A minibinder against a Streptomyces AMIN-like domain

The starting design was a 64-residue minibinder that laid its second strand alongside a strand of its target, an AMIN-like domain-containing protein from Streptomyces, and rested its second helix against a nearby loop.

Target sequence: MADAPRDASRKAGEGRGADVTELAALTEVRVGVHDTYDRVVLDFEGGAPAYTAEYVEALHQDGSGQVVPVEGEHRIMIVLDRARPEHPDREFDPGPRATTTSTVRGLELVSYFEGSTRFGIGVDTRRGDGRPGFRVTAGEDKLIVDIAHEAAGRTG

Starting design: MTARERALYIARELRSRKDPDKVFSVSFEDYKLIIKILIKELKGIPFDFSFRKSGNVEIRPSKD

Computed backbone of the complex, before any changes:
Amino acid sequence: MADAPRDASRKAGEGRGADVTELAALTEVRVGVHDTYDRVVLDFEGGAPAYTAEYVEALHQDGSGQVVPVEGEHRIMIVLDRARPEHPDREFDPGPRATTTSTVRGLELVSYFEGSTRFGIGVDTRRGDGRPGFRVTAGEDKLIVDIAHEAAGRTG
Amino acid sequence: MTARERALYIARELRSRKDPDKVFSVSFEDYKLIIKILIKELKGIPFDFSFRKSGNVEIRPSKD
């Protein structure tokens, strides 16, 4: 996809499928800076998990319900099914982070609870208003979240 | 080397594309300034960064 995403609605995907019951391990979170969008890549061992991704008013931890703050006026919650954070062989820190890219303002590992991982992305547009459009693409061992630099259109 | 000088060096290396696997490690204190300069200098050429447990930020050519 060369063009920036324009759709801010909820996304969902099957990833590696329901037949894979072992937990995937979230081993790396990368931020890619592109001309018209920012790219957040979640890398996994064990295959890309099934997921949902949507804008939320607050990042609530699974289980406890506590709100986890993140930088940015808007926030996308990504819920990963049968996935855990951290791979024992990796030295990465998935959050929290304030960033200075065009749109992504913060990254947050929100919670891990009973095989479900919640990850948050805080965002602003370049103009500081509106929700940027976003898309999610599943690779074999990664989820790619592209977040536009411009707010999503009113009618889509 | 100042953070600005570091950023300009990284930008030159990323523009050259001579080593697609090269990783540049920068301090957490400097990374925001370095990323901001890289965005200006690279003019849409993509690059990735990620955070390490040490607190350092690793910058590398885009792989996706």

Binder residues Phe47, Phe49 and Phe51 made backbone hydrogen bonds with target Val33, Val31 and Asp93, respectively. Between them, the binder's Asp48 formed a salt bridge with target Arg30, as did its terminal Asp64. All structures here were computed, and every statement about binding is a prediction drawn from a modeled interface, not a measurement.

The first mutant had glutamate in place of Asp48, the second-strand partner of target Arg30. It was expected to be a stronger binder and became the parent, the design on which further changes were made. Glu48 kept the salt bridge and also lay against the arginine, suggesting that the extra methylene added contact without sacrificing charge pairing.

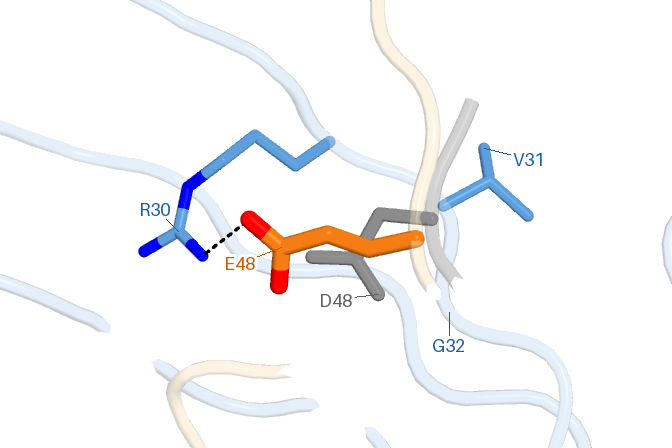
Glutamate (orange) in place of Asp48 (gray), with target Arg30, Val31 and Gly32 in blue. Here and below, any dashes link polar atoms that lie close in one sampled model; the text goes by what most predictions agree on, which may be fewer bonds.

The next mutant combined glutamate in place of Phe28, leucine in place of Ile35, valine in place of Ser50 and phenylalanine in place of Arg60. Of these, only Ser50 had steady contacts in the parent, hydrogen bonding to target Glu28 and touching target Arg30. The predicted effect was positive, and all four changes were kept. Val50 rested on those same target residues, while Phe60, on the third strand, met Arg30. Replacing a positive charge near that arginine with an aromatic ring may have helped, though no change was tested alone.

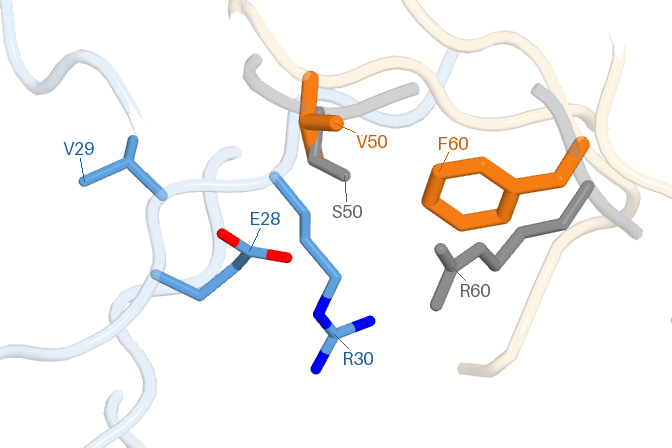
Valine in place of Ser50 and phenylalanine in place of Arg60, with target Glu28, Val29 and Arg30.

Tyrosine in place of Lys53 was paired with glutamate in place of Gly55. Lys53, in a loop, had shared a backbone hydrogen bond with target Glu91, while Gly55 had grazed target Arg97. This mutant was expected to be a much weaker binder. Tyr53 lay against target His87 and Arg90 instead, and hydrogen bonds to target Asp93, Ala98 and Thr100 disappeared, implying a disturbed fit along the target's long loop.

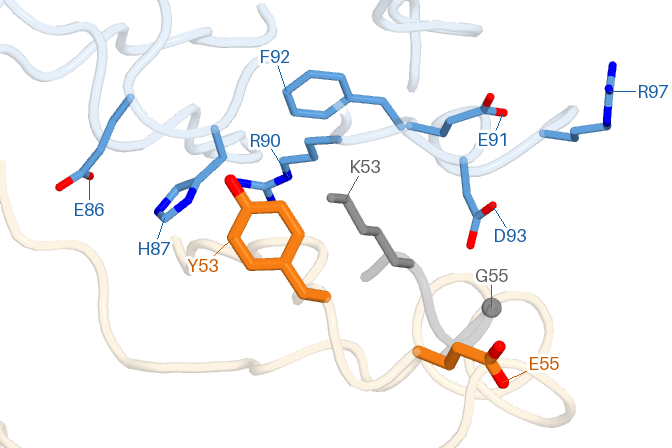
Tyrosine in place of Lys53 and glutamate in place of Gly55, with target His87, Arg90, Glu91, Asp93 and Arg97.

Proline in place of Ser27 and asparagine in place of Ser54 altered a first-strand residue and a loop residue, neither in steady contact with the target. The predicted effect was negative. The new residues made no lasting contact either, and although binder Lys32 lost a hydrogen bond to target Thr100, the contacts offered no clear explanation.

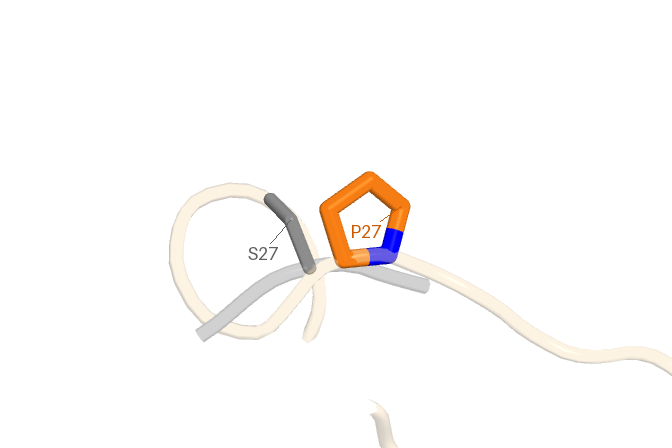
Proline in place of Ser27, with no target residue near enough to show.

Another mutant carried serine in place of the binder's Glu28 and tryptophan in place of Asp64. The glutamate had brushed target Arg97; Asp64 had formed salt bridges with target Arg30 and Lys142 and a backbone hydrogen bond to target Arg39. A much weaker binder was expected. Trp64 lay on target Arg39, Lys142 and Ile144, but this contact probably could not repay the loss of an acid in so basic a patch.

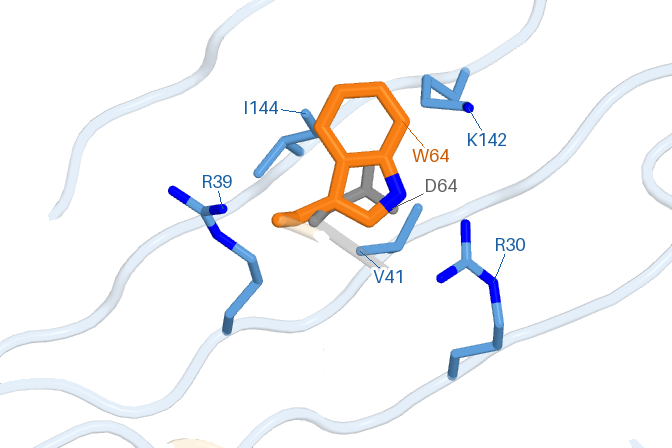
Tryptophan in place of Asp64, with target Arg30, Arg39, Lys142 and Ile144.

Glutamine in place of Lys36, threonine in place of Phe49, tyrosine in place of Phe51 and tyrosine in place of Lys53 came together. On the target, Lys36 had skimmed Thr100, Phe49 had covered Val31 and Thr101, Phe51 had met Arg97 and Leu107, and Lys53 had held Glu91. The predicted effect was strongly negative, and the binder could not be placed reliably. Making both phenylalanine sites more polar may have undermined the strand's hydrophobic footing.

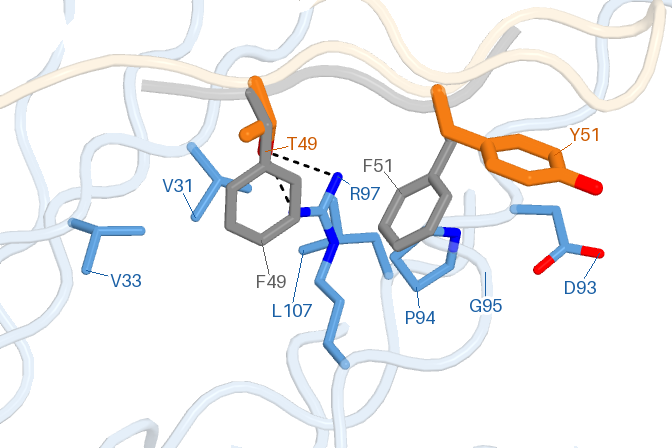
Tyrosine in place of Phe51 and threonine in place of Phe49, with target Val31, Val33, Arg97 and Leu107.

Histidine in place of Lys32 accompanied tyrosine in place of Asp64. From the second helix, Lys32 had reached target Ala98 and Thr100, while Asp64 had paired with the basic patch. The mutant was expected to bind far more weakly. His32 retained only the Ala98 contact, and Tyr64 offered just a hydrogen bond to target Lys142. The missing terminal salt bridges were again a plausible cause.

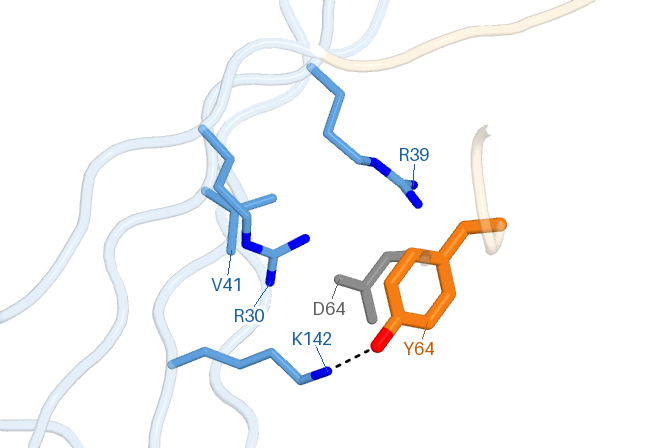
Tyrosine in place of Asp64, with target Arg30, Arg39, Val41 and Lys142.

The second strand next received leucine in place of Glu48 and tryptophan in place of Phe51. Glu48 had paired with target Arg30, and Phe51 had leaned on target Arg97 and Leu107. The predicted effect was large and negative. No dependable arrangement of the complex emerged, so the lost charge and the bulkier ring both remained only possible causes.

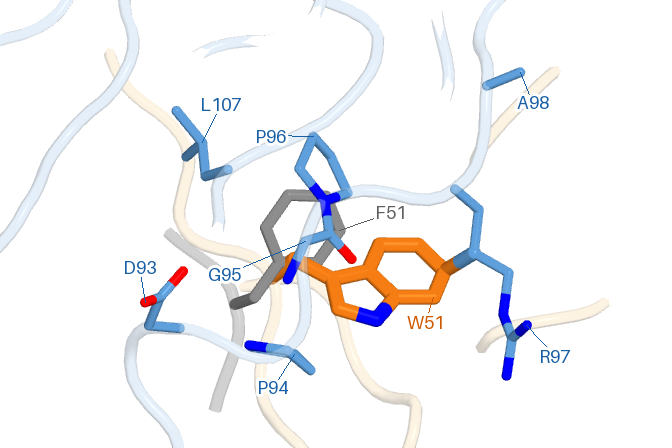
Tryptophan in place of Phe51, with target Asp93 through Ala98 and Leu107.

A further mutant had lysine in place of Gly44, glutamine in place of Glu48, aspartate in place of Phe51 and asparagine in place of Lys53. Gly44 had lightly touched target Asp35, Glu48 had bridged to target Arg30, and the other two had bonded to the target backbone at Asp93 and Glu91. It was expected to be a much weaker binder. Lys44 settled against Asp35, but Gln48 traded the salt bridge for a hydrogen bond, and Asp51 and Asn53 shifted to target Arg90. An acid was probably a poor substitute for a ring that had rested on target Leu107.

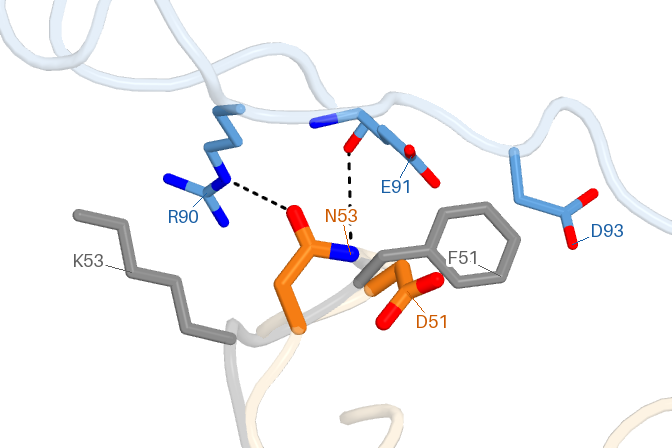
Asparagine in place of Lys53 and aspartate in place of Phe51, with the parent overlaid on the new pose beside target Arg90, Glu91 and Asp93.

Threonine in place of Ser25 was combined with phenylalanine in place of Tyr31. Ser25 had no steady partner, whereas Tyr31, on the second helix, had hydrogen bonded to the backbone of target Ala98. The predicted effect was positive, making this mutant the parent. Phe31 only grazed target Thr99, Thr25 made no lasting contact, and the helix lost contacts with target Val33 and Thr100. These differences did not explain the gain.

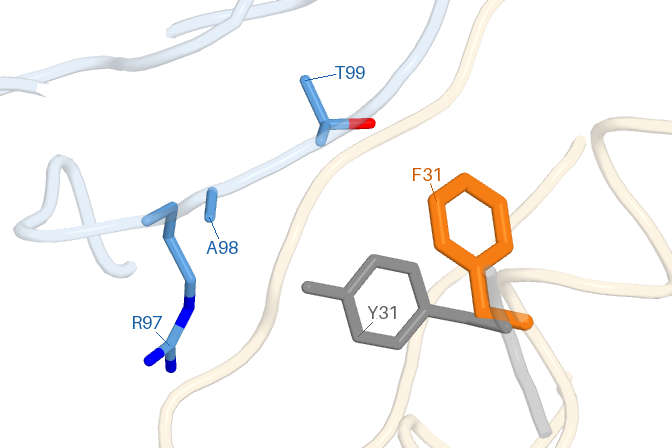
Phenylalanine in place of Tyr31, with target Arg97, Ala98 and Thr99.

Then came aspartate in place of Phe47 and glutamine in place of Phe60. Phe47 had lain on target Val33 and bonded to its backbone, and Phe60 had rested on target Arg30. A weaker binder was expected. Both new residues made only glancing contact, and binder Ile45 took over the bond to Val33. The strand pairing appeared to have slipped, perhaps because aspartate could not supply the ring's nonpolar contact.

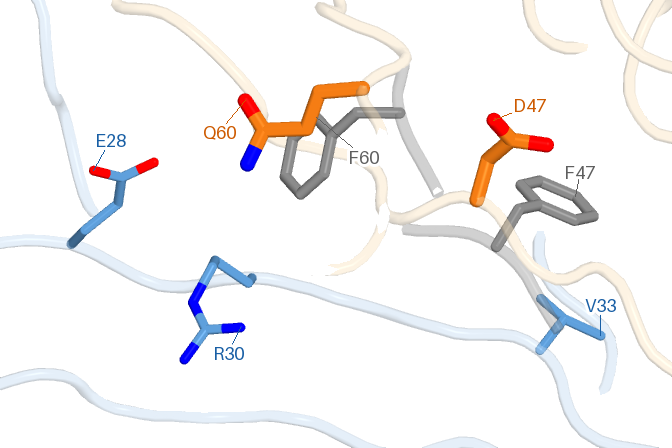
Aspartate in place of Phe47 and glutamine in place of Phe60, with target Glu28, Arg30 and Val33.

Isoleucine in place of Leu35 and aspartate in place of Glu48 restored two starting residues. Leu35 had skimmed target Val33 and Thr99 through Thr101; Glu48 had engaged target Arg30, Val31 and Gly32. The predicted effect was negative. Ile35 met target Thr101, and Asp48 kept the salt bridge but lost the contacts with Val31 and Gly32. As in the first mutant, the longer acid seemed to fit better.

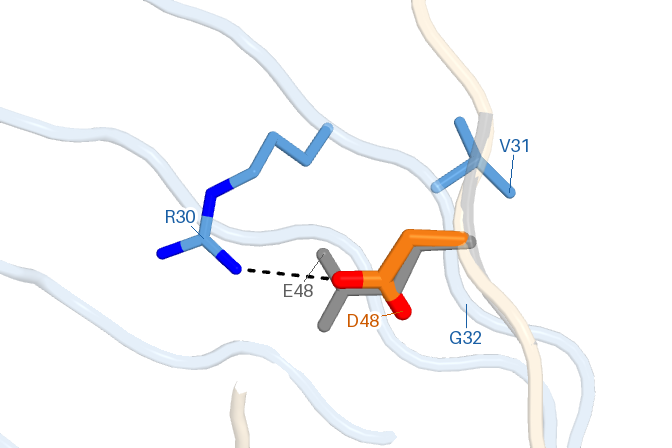
Aspartate in place of Glu48, with target Arg30, Val31 and Gly32.

Asparagine in place of Gly44 was tried with tryptophan in place of Asp64. Gly44 had brushed target Asp35, and Asp64 had bridged target Arg30 and Lys142. This mutant was expected to be a far weaker binder. Asn44 touched Asp35 just as lightly, while Trp64 lay on target Lys142 and Ile144 without the salt bridges, pointing once more to the lost charge.

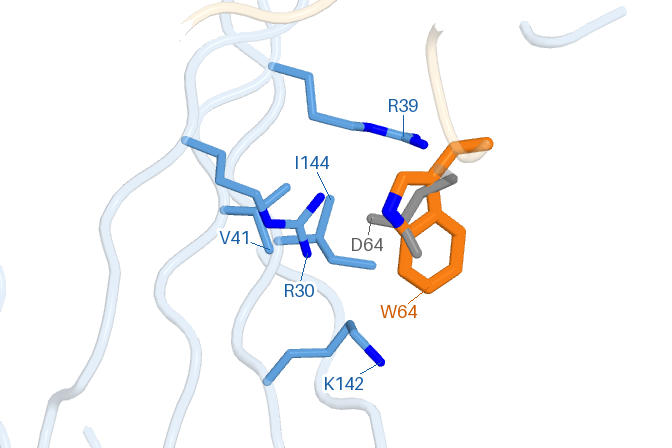
Tryptophan in place of Asp64, with target Arg30, Arg39, Lys142 and Ile144.

The next changes were proline in place of Lys32 and arginine in place of Lys63. Lys32 by now had no steady target contact, and Lys63 had lain against the like-charged target Arg30. The mutant was expected to be a stronger binder and became the parent. Pro32 made no lasting contact, while Arg63 stayed near Arg30 without pressing on it. Repulsion may have eased, but the contacts left the gain largely unexplained.

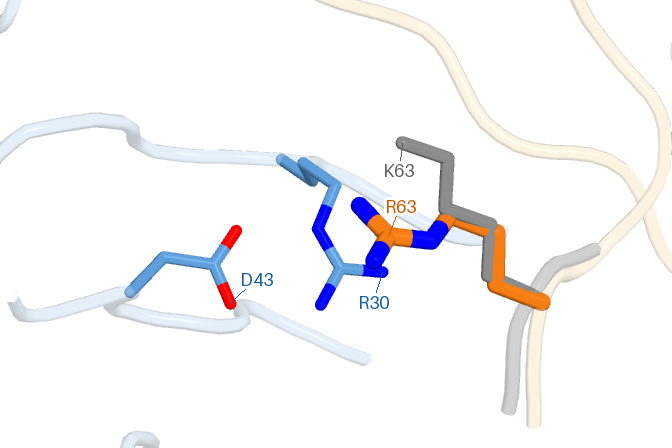
Arginine in place of Lys63, with target Arg30 and Asp43.

Glycine in place of Arg17, in a loop, was joined by proline in place of Ser27; neither old residue had a steady target partner. The predicted effect was roughly neutral, and the parent was retained. The new residues also stayed off the target. This hinted that Asn54 had contributed to the earlier setback involving Pro27, although neither was tested alone.

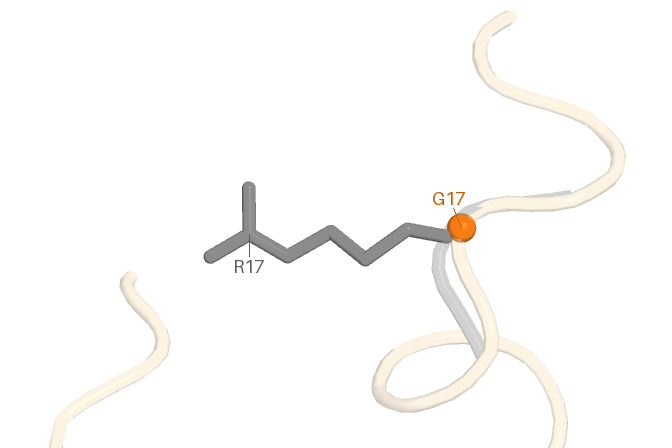
Glycine in place of Arg17, with no target residue near enough to show.

Proline in place of Leu35, tryptophan in place of Phe47, leucine in place of Phe51 and leucine in place of Arg52 were introduced together. Leu35 had made only light contacts, Phe47 had covered target Val33, Phe51 had met target Arg97, Thr99 and Leu107, and Arg52 had paired with target Glu28. The predicted effect was strongly negative. Trp47 preserved the Val33 contacts, but Leu51 no longer reached Thr99 or Leu107, and Leu52 could not form the salt bridge. Those losses probably mattered, and Pro35 may also have distorted the second helix.

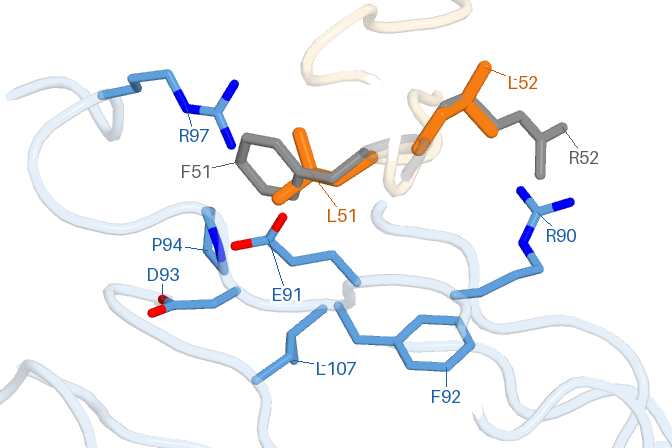
Leucine in place of both Phe51 and Arg52, with target Arg90, Glu91, Pro94, Arg97 and Leu107.

Tyrosine in place of Phe49 came with glutamate in place of Asp64. Phe49 had rested on target Val31 and Thr101, and Asp64 had paired with target Arg30 and Lys142. The result was expected to be a weaker binder. Glu64 kept the salt bridges, whereas Tyr49 exchanged Thr101 for target Val33, and binder Phe51 lost touch with target Thr99 and Leu107. The added hydroxyl may therefore have unsettled the neighboring rings.

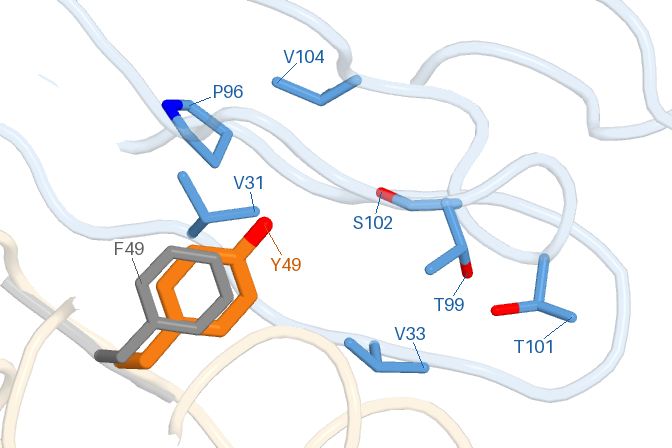
Tyrosine in place of Phe49, with target Val31, Val33, Thr99 and Thr101.

Asparagine in place of Glu48 and tyrosine in place of Asp64 changed the acids that had paired with target Arg30, the latter also with target Lys142. The predicted effect was large and negative. Asn48 only skimmed target Val31 and Gly32, and Tyr64 had no steady contact, consistent with a need for negative charge beside this patch.

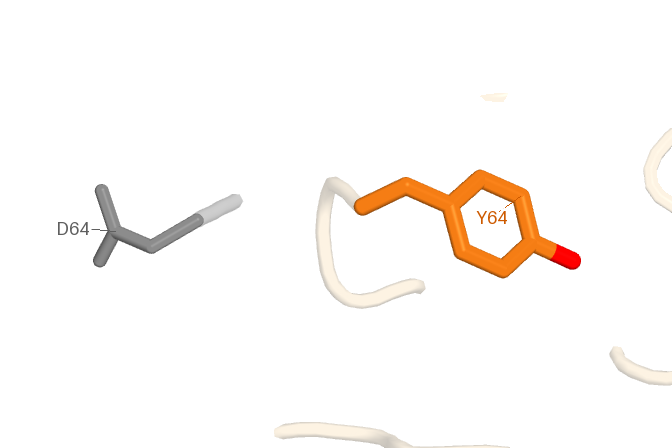
Tyrosine in place of Asp64, with the parent overlaid on the new pose and no target residue near enough to show.

The best design overall was the parent that gained Pro32 and Arg63, which also carried Thr25, Glu28, Phe31, Leu35, Glu48, Val50 and Phe60. Its interface was modeled with confidence, and it was expected to be a much stronger binder than the starting design.

Final design: MTARERALYIARELRSRKDPDKVFTVSEEDFPLILKILIKELKGIPFEFVFRKSGNVEIFPSRD

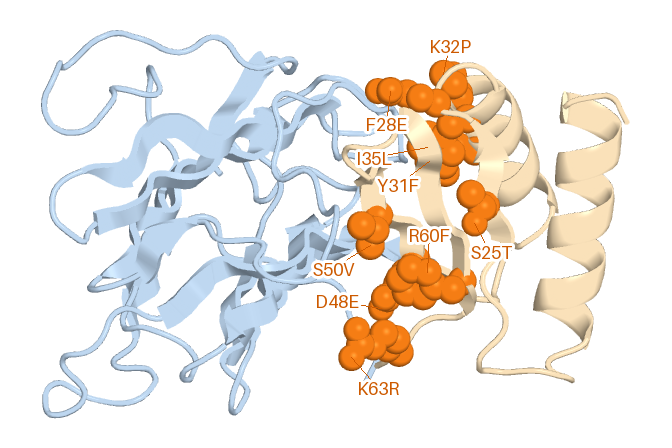
The final complex, with the target pale blue, the binder pale orange and side chains that differ from the start as orange spheres.

For this target, the predictions favored a binder strand paired with the backbone of target Val31 and Val33, with phenylalanines at binder positions 47, 49 and 51 covering those valines and target Thr101, Arg97 and Leu107. They also favored acids at the basic patch: glutamate rather than aspartate at binder position 48 for target Arg30, and aspartate at 64 for target Arg30 and Lys142. Binder Val50 and Phe60 supplied nonpolar contact around Arg30. Along the edges, binder Arg52 paired with target Glu28, binder Glu28 with target Arg97, and binder Lys53 with the backbone of target Glu91.

The predictions disfavored mutants that removed the charge at binder position 48, put an aromatic residue at 64, replaced Lys53, or exchanged the second strand's phenylalanines, even for tyrosine. Only the preference for glutamate over aspartate at 48 rested on an isolated change; the others were inferred from changes made together.